# A minibinder for a Kocuria transposase zinc-finger protein

The target is the transposase IS204/IS1001/IS1096/IS1165 zinc-finger domain-containing protein from Kocuria.

Target sequence: MSHAICAPACALFDLPDVHVLAVERGPGSFTLVVETVPSLVGCPGCGVLATGHGRRKVLLHDLPCAGVPVRVVWRKRVHRCQEDTCEVTTFSQIHQLAAPRGKLTTRAISWAVTQLRSHDIAVSALADMLAGRLEHRLARRRPGH

Starting binder: QLNISKEEYIKIGKEALEIFKKNGKIEKKGKLNVLIAEIEGVKLSLYFSKKSKKSLEERIKNFSKKIFEKLKEIIKNQ

In silico complex, binder last:
Amino acid sequence: MSHAICAPACALFDLPDVHVLAVERGPGSFTLVVETVPSLVGCPGCGVLATGHGRRKVLLHDLPCAGVPVRVVWRKRVHRCQEDTCEVTTFSQIHQLAAPRGKLTTRAISWAVTQLRSHDIAVSALADMLAGRLEHRLARRRPGH
Amino acid sequence: QLNISKEEYIKIGKEALEIFKKNGKIEKKGKLNVLIAEIEGVKLSLYFSKKSKKSLEERIKNFSKKIFEKLKEIIKNQ
Repeated sequence: MSHAICAPACALFDLPDVHVLAVERGPGSFTLVVETVPSLVGCPGCGVLATGHGRRKVLLHDLPCAGVPVRVVWRKRVHRCQEDTCEVTTFSQIHQLAAPRGKLTTRAISWAVTQLRSHDIAVSALADMLAGRLEHRLARRRPGH
Repeated sequence: QLNISKEEYIKIGKEALEIFKKNGKIEKKGKLNVLIAEIEGVKLSLYFSKKSKKSLEERIKNFSKKIFEKLKEIIKNQ
């Protein structure tokens, strides 16, 4: 079952240059564990080829799949600049999957903007579609009512 | 976990500068803060930082210099 789910999930999500390591179905959501395709990386400060320095977990919301919220756990690569004269010591990879410090995948942002413009839906409804949570709706209701 | 063979390092050392120059033109129009190239299935990335004190050309030269250094070490072991 899990490997059959992984294959369709890869096709459905169409994530650019990304390996899907696991697909997990939870109550009311899908979770994808991903890494990007590895590369030789030059330091953003000096350009010298950097070395690998582990991973860090980044939690993202992607766009829903067939009405079900999708979460992405990105094992984001960290690199180290070994040049003594360079002010950069470590740095995290940059990838079109998501902006640095972003909470949404790049494509989820594009999708959300389209929903707001073309379908005139409330922001709280959009948040529920992306997150599968009611936190925005539980705060307080209709401040102008 | 990226395994680079001697043959791949040779190709990268020979072609990286030209490919980065070509792909740098593409990335200047693009959505990414990354100059990307691929040689023999090995992906190469050079990140742009707005705060970098070195020019893009200088950074490409530094990348290539380190690749050539690794290539020389591999060739010595032939």

All structures and binding effects described here are computed predictions, not laboratory measurements.

## Step 1: I4->V + F63->L

Binder I4, in a loop, touches target L40. F63, on the second helix, lies against target L40, G42 and L49. The variant is predicted to bind far worse than the starting design, which remains the reference. It finds no reliable placement, perhaps because both smaller side chains cover L40 less fully.

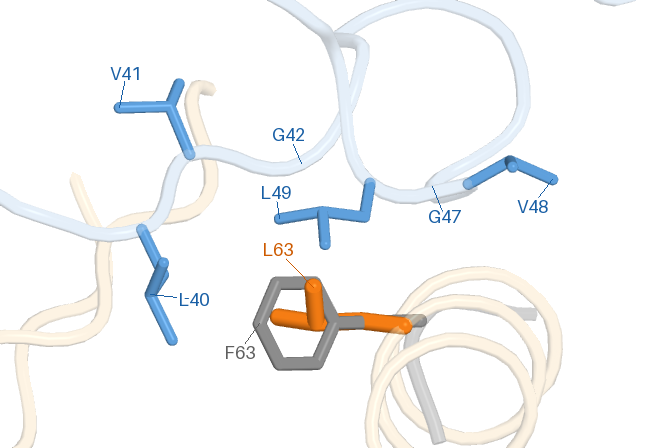
F63->L near target L40, G42 and L49, with the old side chain gray, the new one orange and target residues blue. Throughout, dashed lines are the polar contacts of just the one model drawn; a bond that most other predictions lack is treated as absent in the text.

## Step 2: V42->I + K43->I + L46->N

On the binder's third strand, V42 meets target L40, K43 forms a salt bridge with target D17, and L46 touches target G42 and G47. This combination scores far below the reference. No dependable complex emerges; losing the charge pair and introducing a polar amide may both contribute.

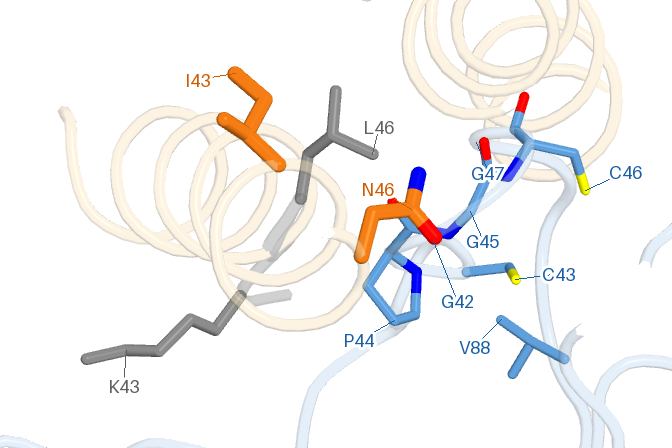
K43->I + L46->N overlaid on the earlier pose, near target G42 and G47.

## Step 3: I4->A + K43->R + K53->P + K54->R

Binder I4 contacts target L40, and K43 pairs with target D17. In a binder loop, K54 touches target C46 while K53 has no steady partner. The result is a poorer predicted binder. R43 keeps the salt bridge and R54 adds one to target E87, but A4 leaves L40 and binder L2 leaves target P38 and S39. The polar gains apparently cannot offset the lost packing.

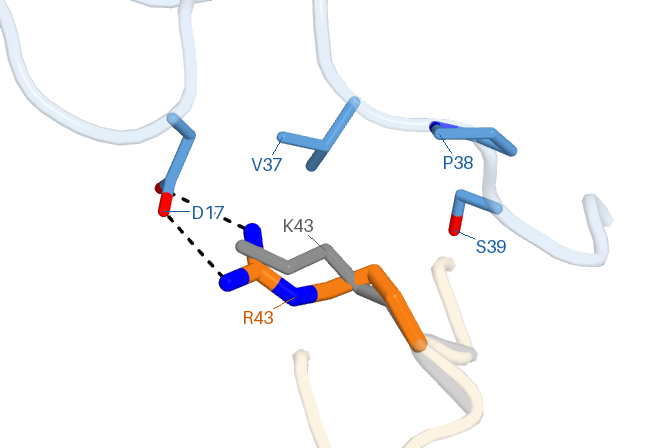
K43->R beside target D17, V37 and S39.

## Step 4: K29->F + L32->N + R59->H + I75->L

Binder L32, on the second strand, touches target Q96, and helical R59 meets target C46 and G47. First-strand K29 and helical I75 lack steady contacts. These swaps are predicted to be advantageous and enter the reference.

F29 now covers target I94, H95 and Q96, and N32 touches I94. H59 lies along target P44 through G47 and hydrogen-bonds to the G47 backbone, while binder S49 gains a backbone bond to P44. The flat rings may suit these loop surfaces, though no swap can be credited alone.

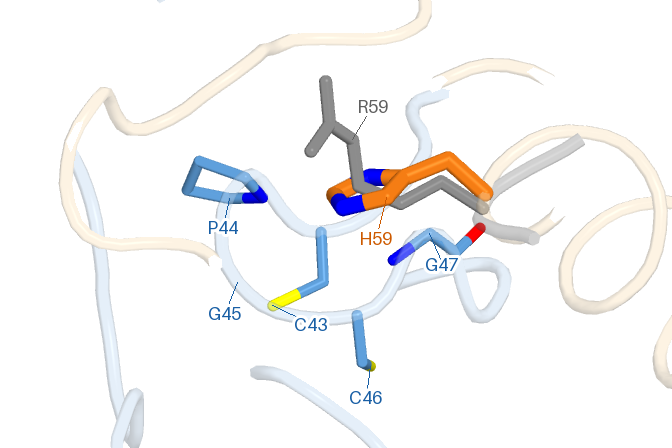
R59->H beside target P44, G45, C46 and G47.

## Step 5: L2->M + F63->M

Binder loop residue L2 rests on target P38, S39 and L40, and F63 spans target L40, V41, G42 and L49. Predicted binding is much weaker, with no settled arrangement. Methionine is hydrophobic too, so shape and rigidity probably matter at one or both sites.

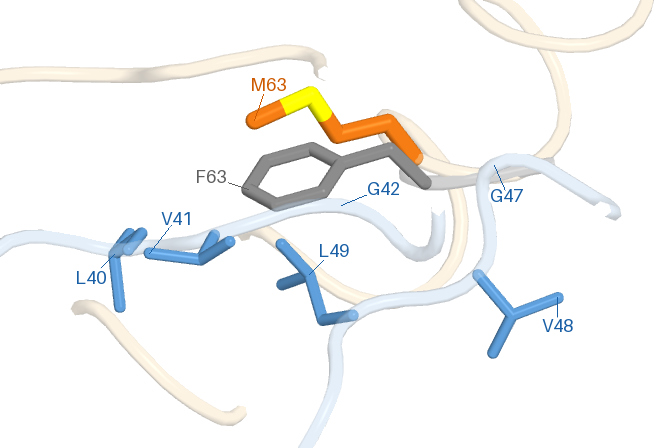
F63->M near target L40, V41 and L49.

## Step 6: L44->G + S45->D + L46->Q + F48->G

In the binder's third strand, L44 touches target L40, and S45 hydrogen-bonds to target S39 and the L40 and G42 backbones. Binder L46 and F48 only graze the target. The set is predicted to be severely damaging, leaving no trustworthy pose. The flexible glycines could destabilize the strand that pairs with the target.

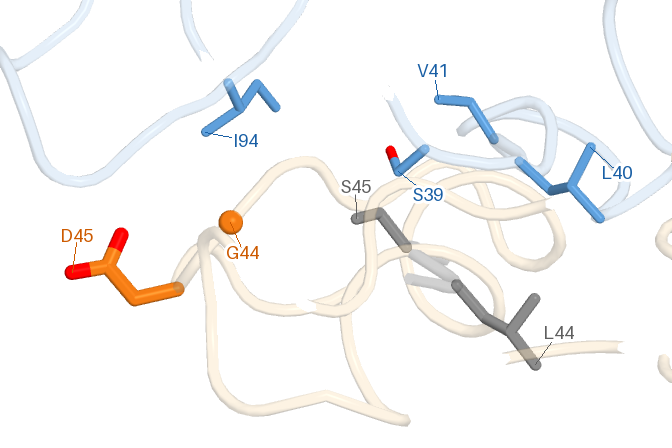
S45->D + L44->G overlaid on the earlier pose, near target S39, L40 and V41.

## Step 7: L2->W + Y47->H

Binder L2 covers target P38 through L40. Y47, on the third strand, contacts target V41, P44, F91, Q93 and I94 and hydrogen-bonds to the I94 backbone. The variant scores below the reference. W2 has no steady partner and H47 retains only I94, suggesting that tryptophan fits poorly and histidine lacks tyrosine's reach.

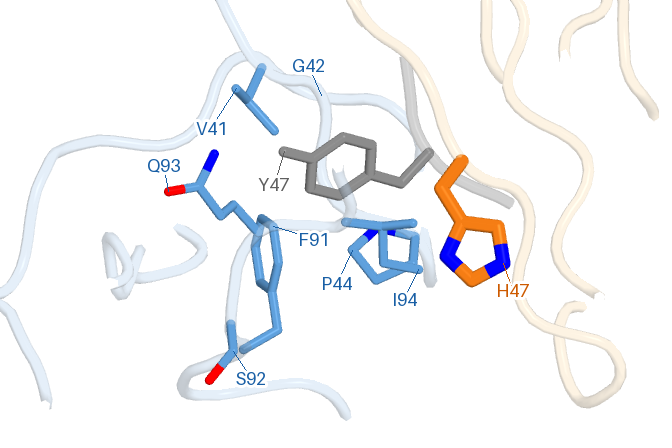
Y47->H among target V41, P44, F91 and I94.

## Step 8: Q1->M + L2->V + L46->Y + F63->V

Binder L2 and F63 both touch target L40, L46 skims target G42 and G47, and terminal Q1 has no steady contact. This is a much poorer predicted binder, without a reliable position. The valines may leave gaps around L40, and tyrosine may crowd the target backbone.

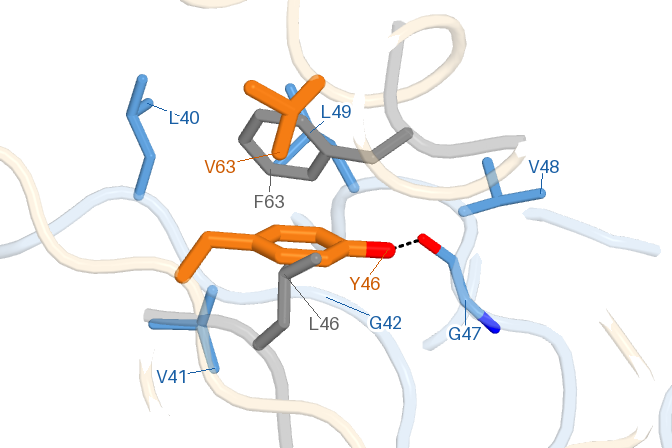
F63->V + L46->Y near target L40, G42 and G47.

## Step 9: K43->S + L44->W

Binder K43 pairs with target D17, and its strand neighbour L44 touches target L40. The pair of swaps scores far below the reference. No convincing complex forms, plausibly because serine forfeits the salt bridge while tryptophan overfills the space beside L40.

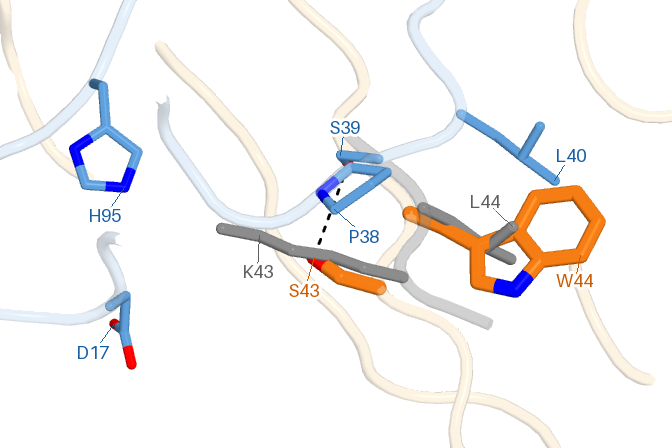
K43->S + L44->W near target D17, S39 and L40.

## Step 10: F29->N + N32->L + S45->V + K66->E

Binder F29 covers target I94 through Q96, N32 touches I94, S45 bonds to target S39, and helical K66 meets target V48, L49 and Q82. The variant is predicted to bind worse. N29 and L32 touch only I94, E66 loses Q82, and V45 keeps its backbone bonds but loses the S39 hydrogen bond. Any of these losses could contribute.

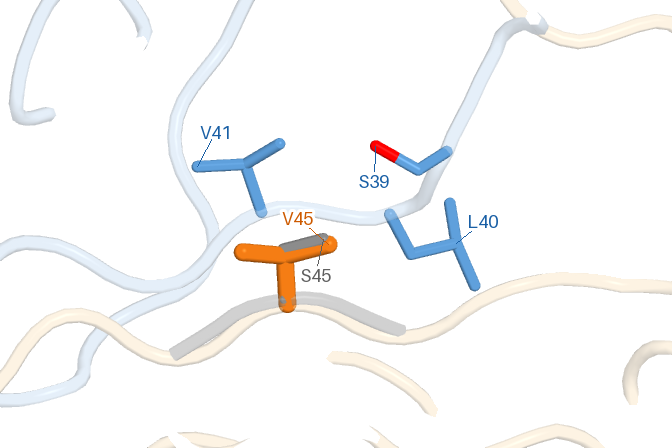
S45->V beside target S39, L40 and V41.

## Step 11: N32->I + L46->Y + Y47->M

Binder N32 touches target I94, L46 brushes target G42 and G47, and Y47 reaches from target V41 to I94. Together the swaps are predicted to be highly damaging. The binder's placement becomes uncertain, possibly through loss of the Y47 ring and hydroxyl, or extra bulk at position 46.

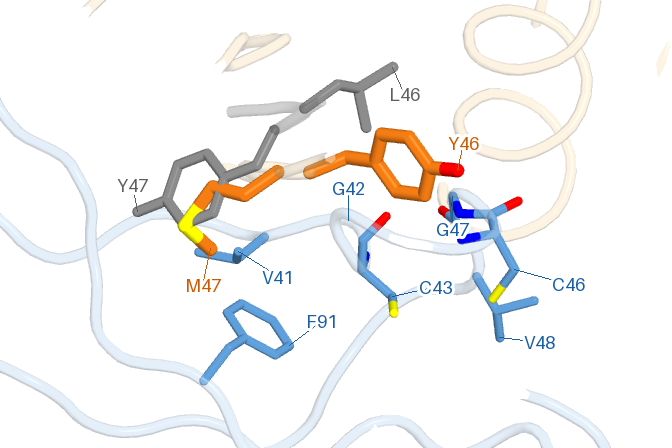
Y47->M + L46->Y overlaid on the earlier pose, near target V41, G47 and F91.

## Step 12: I4->L + S45->E

Binder I4 now only grazes target L40, while S45 hydrogen-bonds to target S39. The variant is predicted to bind more tightly and becomes the reference. L4 settles against L40, and E45 keeps the hydrogen bonds while also lying along S39. Better reach at either position may explain the gain.

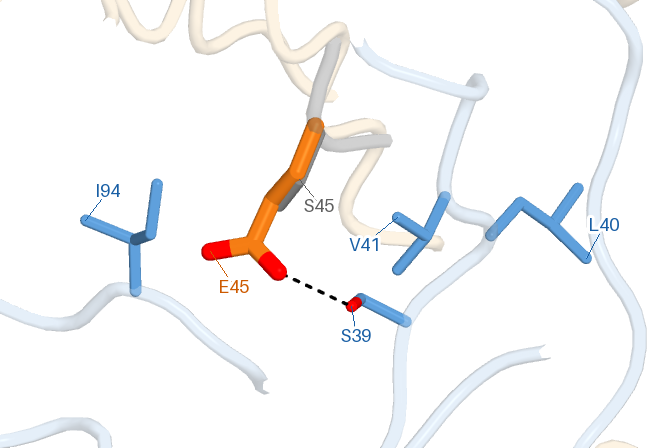
S45->E beside target S39, L40 and V41.

## Step 13: F29->I + L44->I

On the binder's sheet, F29 covers target I94 through Q96 and L44 touches target L40. The design scores far below the reference. Both isoleucines keep those partners, although binder Y47 loses a backbone bond to target G42 and the second helix shifts its contacts. These modest changes do not readily explain so large a drop.

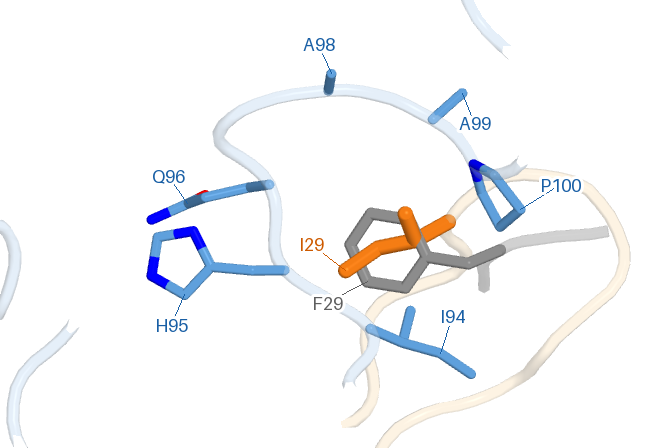
F29->I beside target I94, H95 and Q96.

## Step 14: K43->E + E58->Q + F63->V + K66->F

Binder K43 pairs with target D17. Along the second helix, E58 grazes target C46, F63 covers target L40 through G42, and K66 meets target V48 and L49. The variant is predicted to bind much more weakly and has no credible pose. Repulsion between E43 and D17 and removal of the F63 ring are plausible causes.

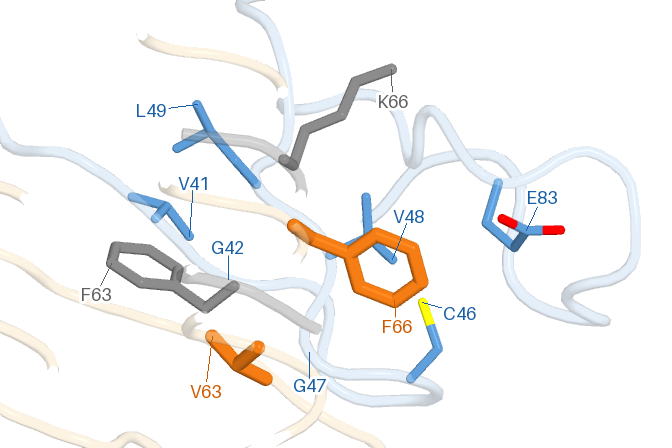
F63->V + K66->F overlaid on the earlier pose, near target G42, V48 and L49.

## Step 15: N23->D + V34->I + L71->G

Binder V34, on the second strand, touches target I94; helical N23 and L71 make no steady contact. This is a better predicted binder, and it replaces the reference. I34 still meets I94, and binder I67 gains contact with target L40. Fuller hydrophobic packing may help, but the swaps' effects cannot be separated.

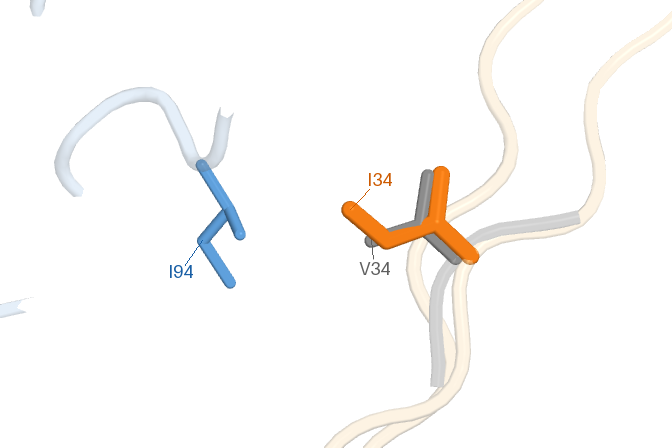
V34->I beside target I94.

## Step 16: K43->H + L44->I + S52->Q

Binder K43 pairs with target D17, L44 touches target L40, and loop residue S52 bonds to the target G45 backbone. The swaps are predicted to be tolerated, scoring about level, and the reference stays.

H43 touches target V37 and S39 and keeps its backbone bond to L40, but the salt bridge and G45 bond disappear, so neither seems essential. I44 still meets L40, hinting that the drop in step 13 involves F29->I or that particular combination.

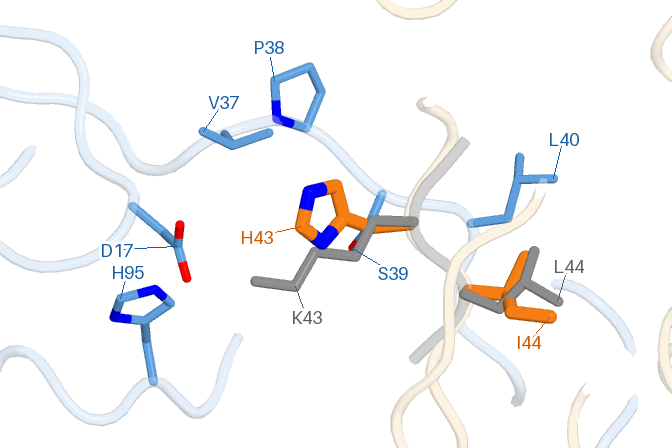
K43->H + L44->I near target D17, V37, S39 and L40.

## Step 17: K53->E + F63->G

Binder F63 lies across target L40, V41, G42 and L49, whereas loop residue K53 has no steady partner. Predicted binding is far worse. G63 merely brushes target G47, and binder S49 and S52 lose their hydrogen bonds to the target. The missing ring is the likelier cause, though it is not tested alone.

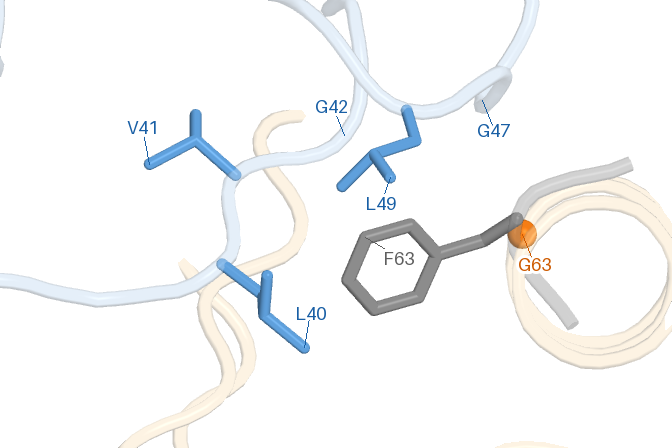
F63->G near target L40, G47 and L49.

## Step 18: E18->K + N77->K

Binder E18 and N77, on the first and second helices, have no lasting target contacts. The variant scores about the same as the reference and is not kept. Neither lysine engages the target, which probably explains the indifference despite some contacts lapsing elsewhere.

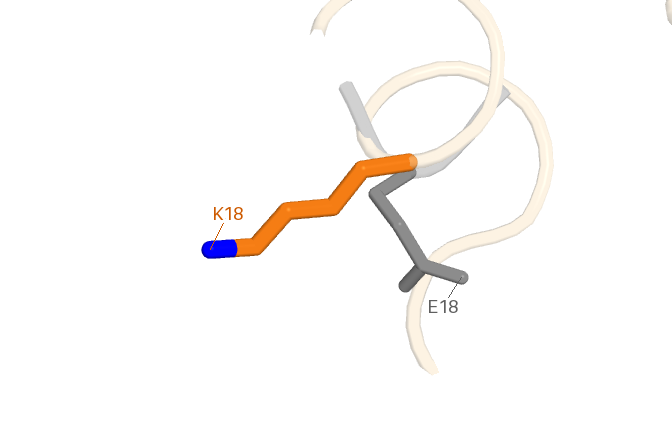
E18->K, with no target residue close enough to draw.

## The final design and what the target wants

The best design is the reference from step 15, carrying the swaps of steps 4, 12 and 15. It is predicted to bind far better than the start, with a confidently modelled interface.

Final binder: QLNLSKEEYIKIGKEALEIFKKDGKIEKFGKNNILIAEIEGVKLELYFSKKSKKSLEEHIKNFSKKIFEKGKEILKNQ

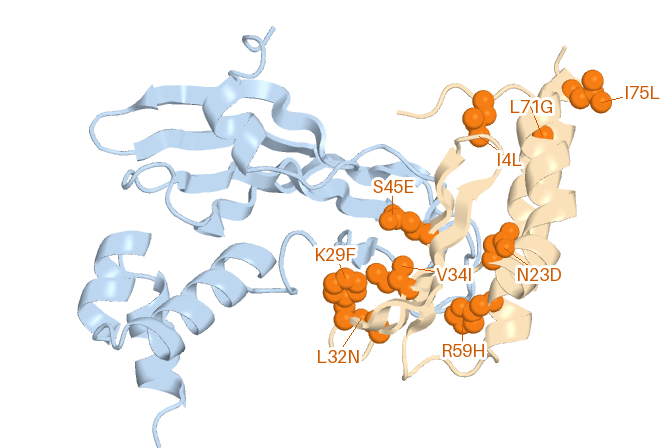
The final complex, with the target pale blue, the binder pale orange and side chains that differ from the start as orange spheres.

The predictions favor a binder strand, positions 43 to 49, that bonds backbone to backbone with target L40, G42 and P44. Target L40 is best surrounded by fitted hydrophobic side chains: binder leucines at 2, 4 and 44 and phenylalanine at 63. Every variant replacing F63 scores far lower, although each carries other swaps too.

Elsewhere on the binder, they favor tyrosine at 47 to span target V41 and I94, and a hydrogen-bonding side chain such as glutamate at 45 for target S39. The better predicted binders also place phenylalanine at 29 and an aliphatic residue at 34 against I94, with histidine at 59 along target G45 through G47.

Changes to avoid, judging from combined swaps, are shrinking position 4 or 63, putting glycines in the pairing strand, and adding large aromatics at 2, 44 or 46. Salt bridges appear less important to predicted binding than strand pairing and close packing.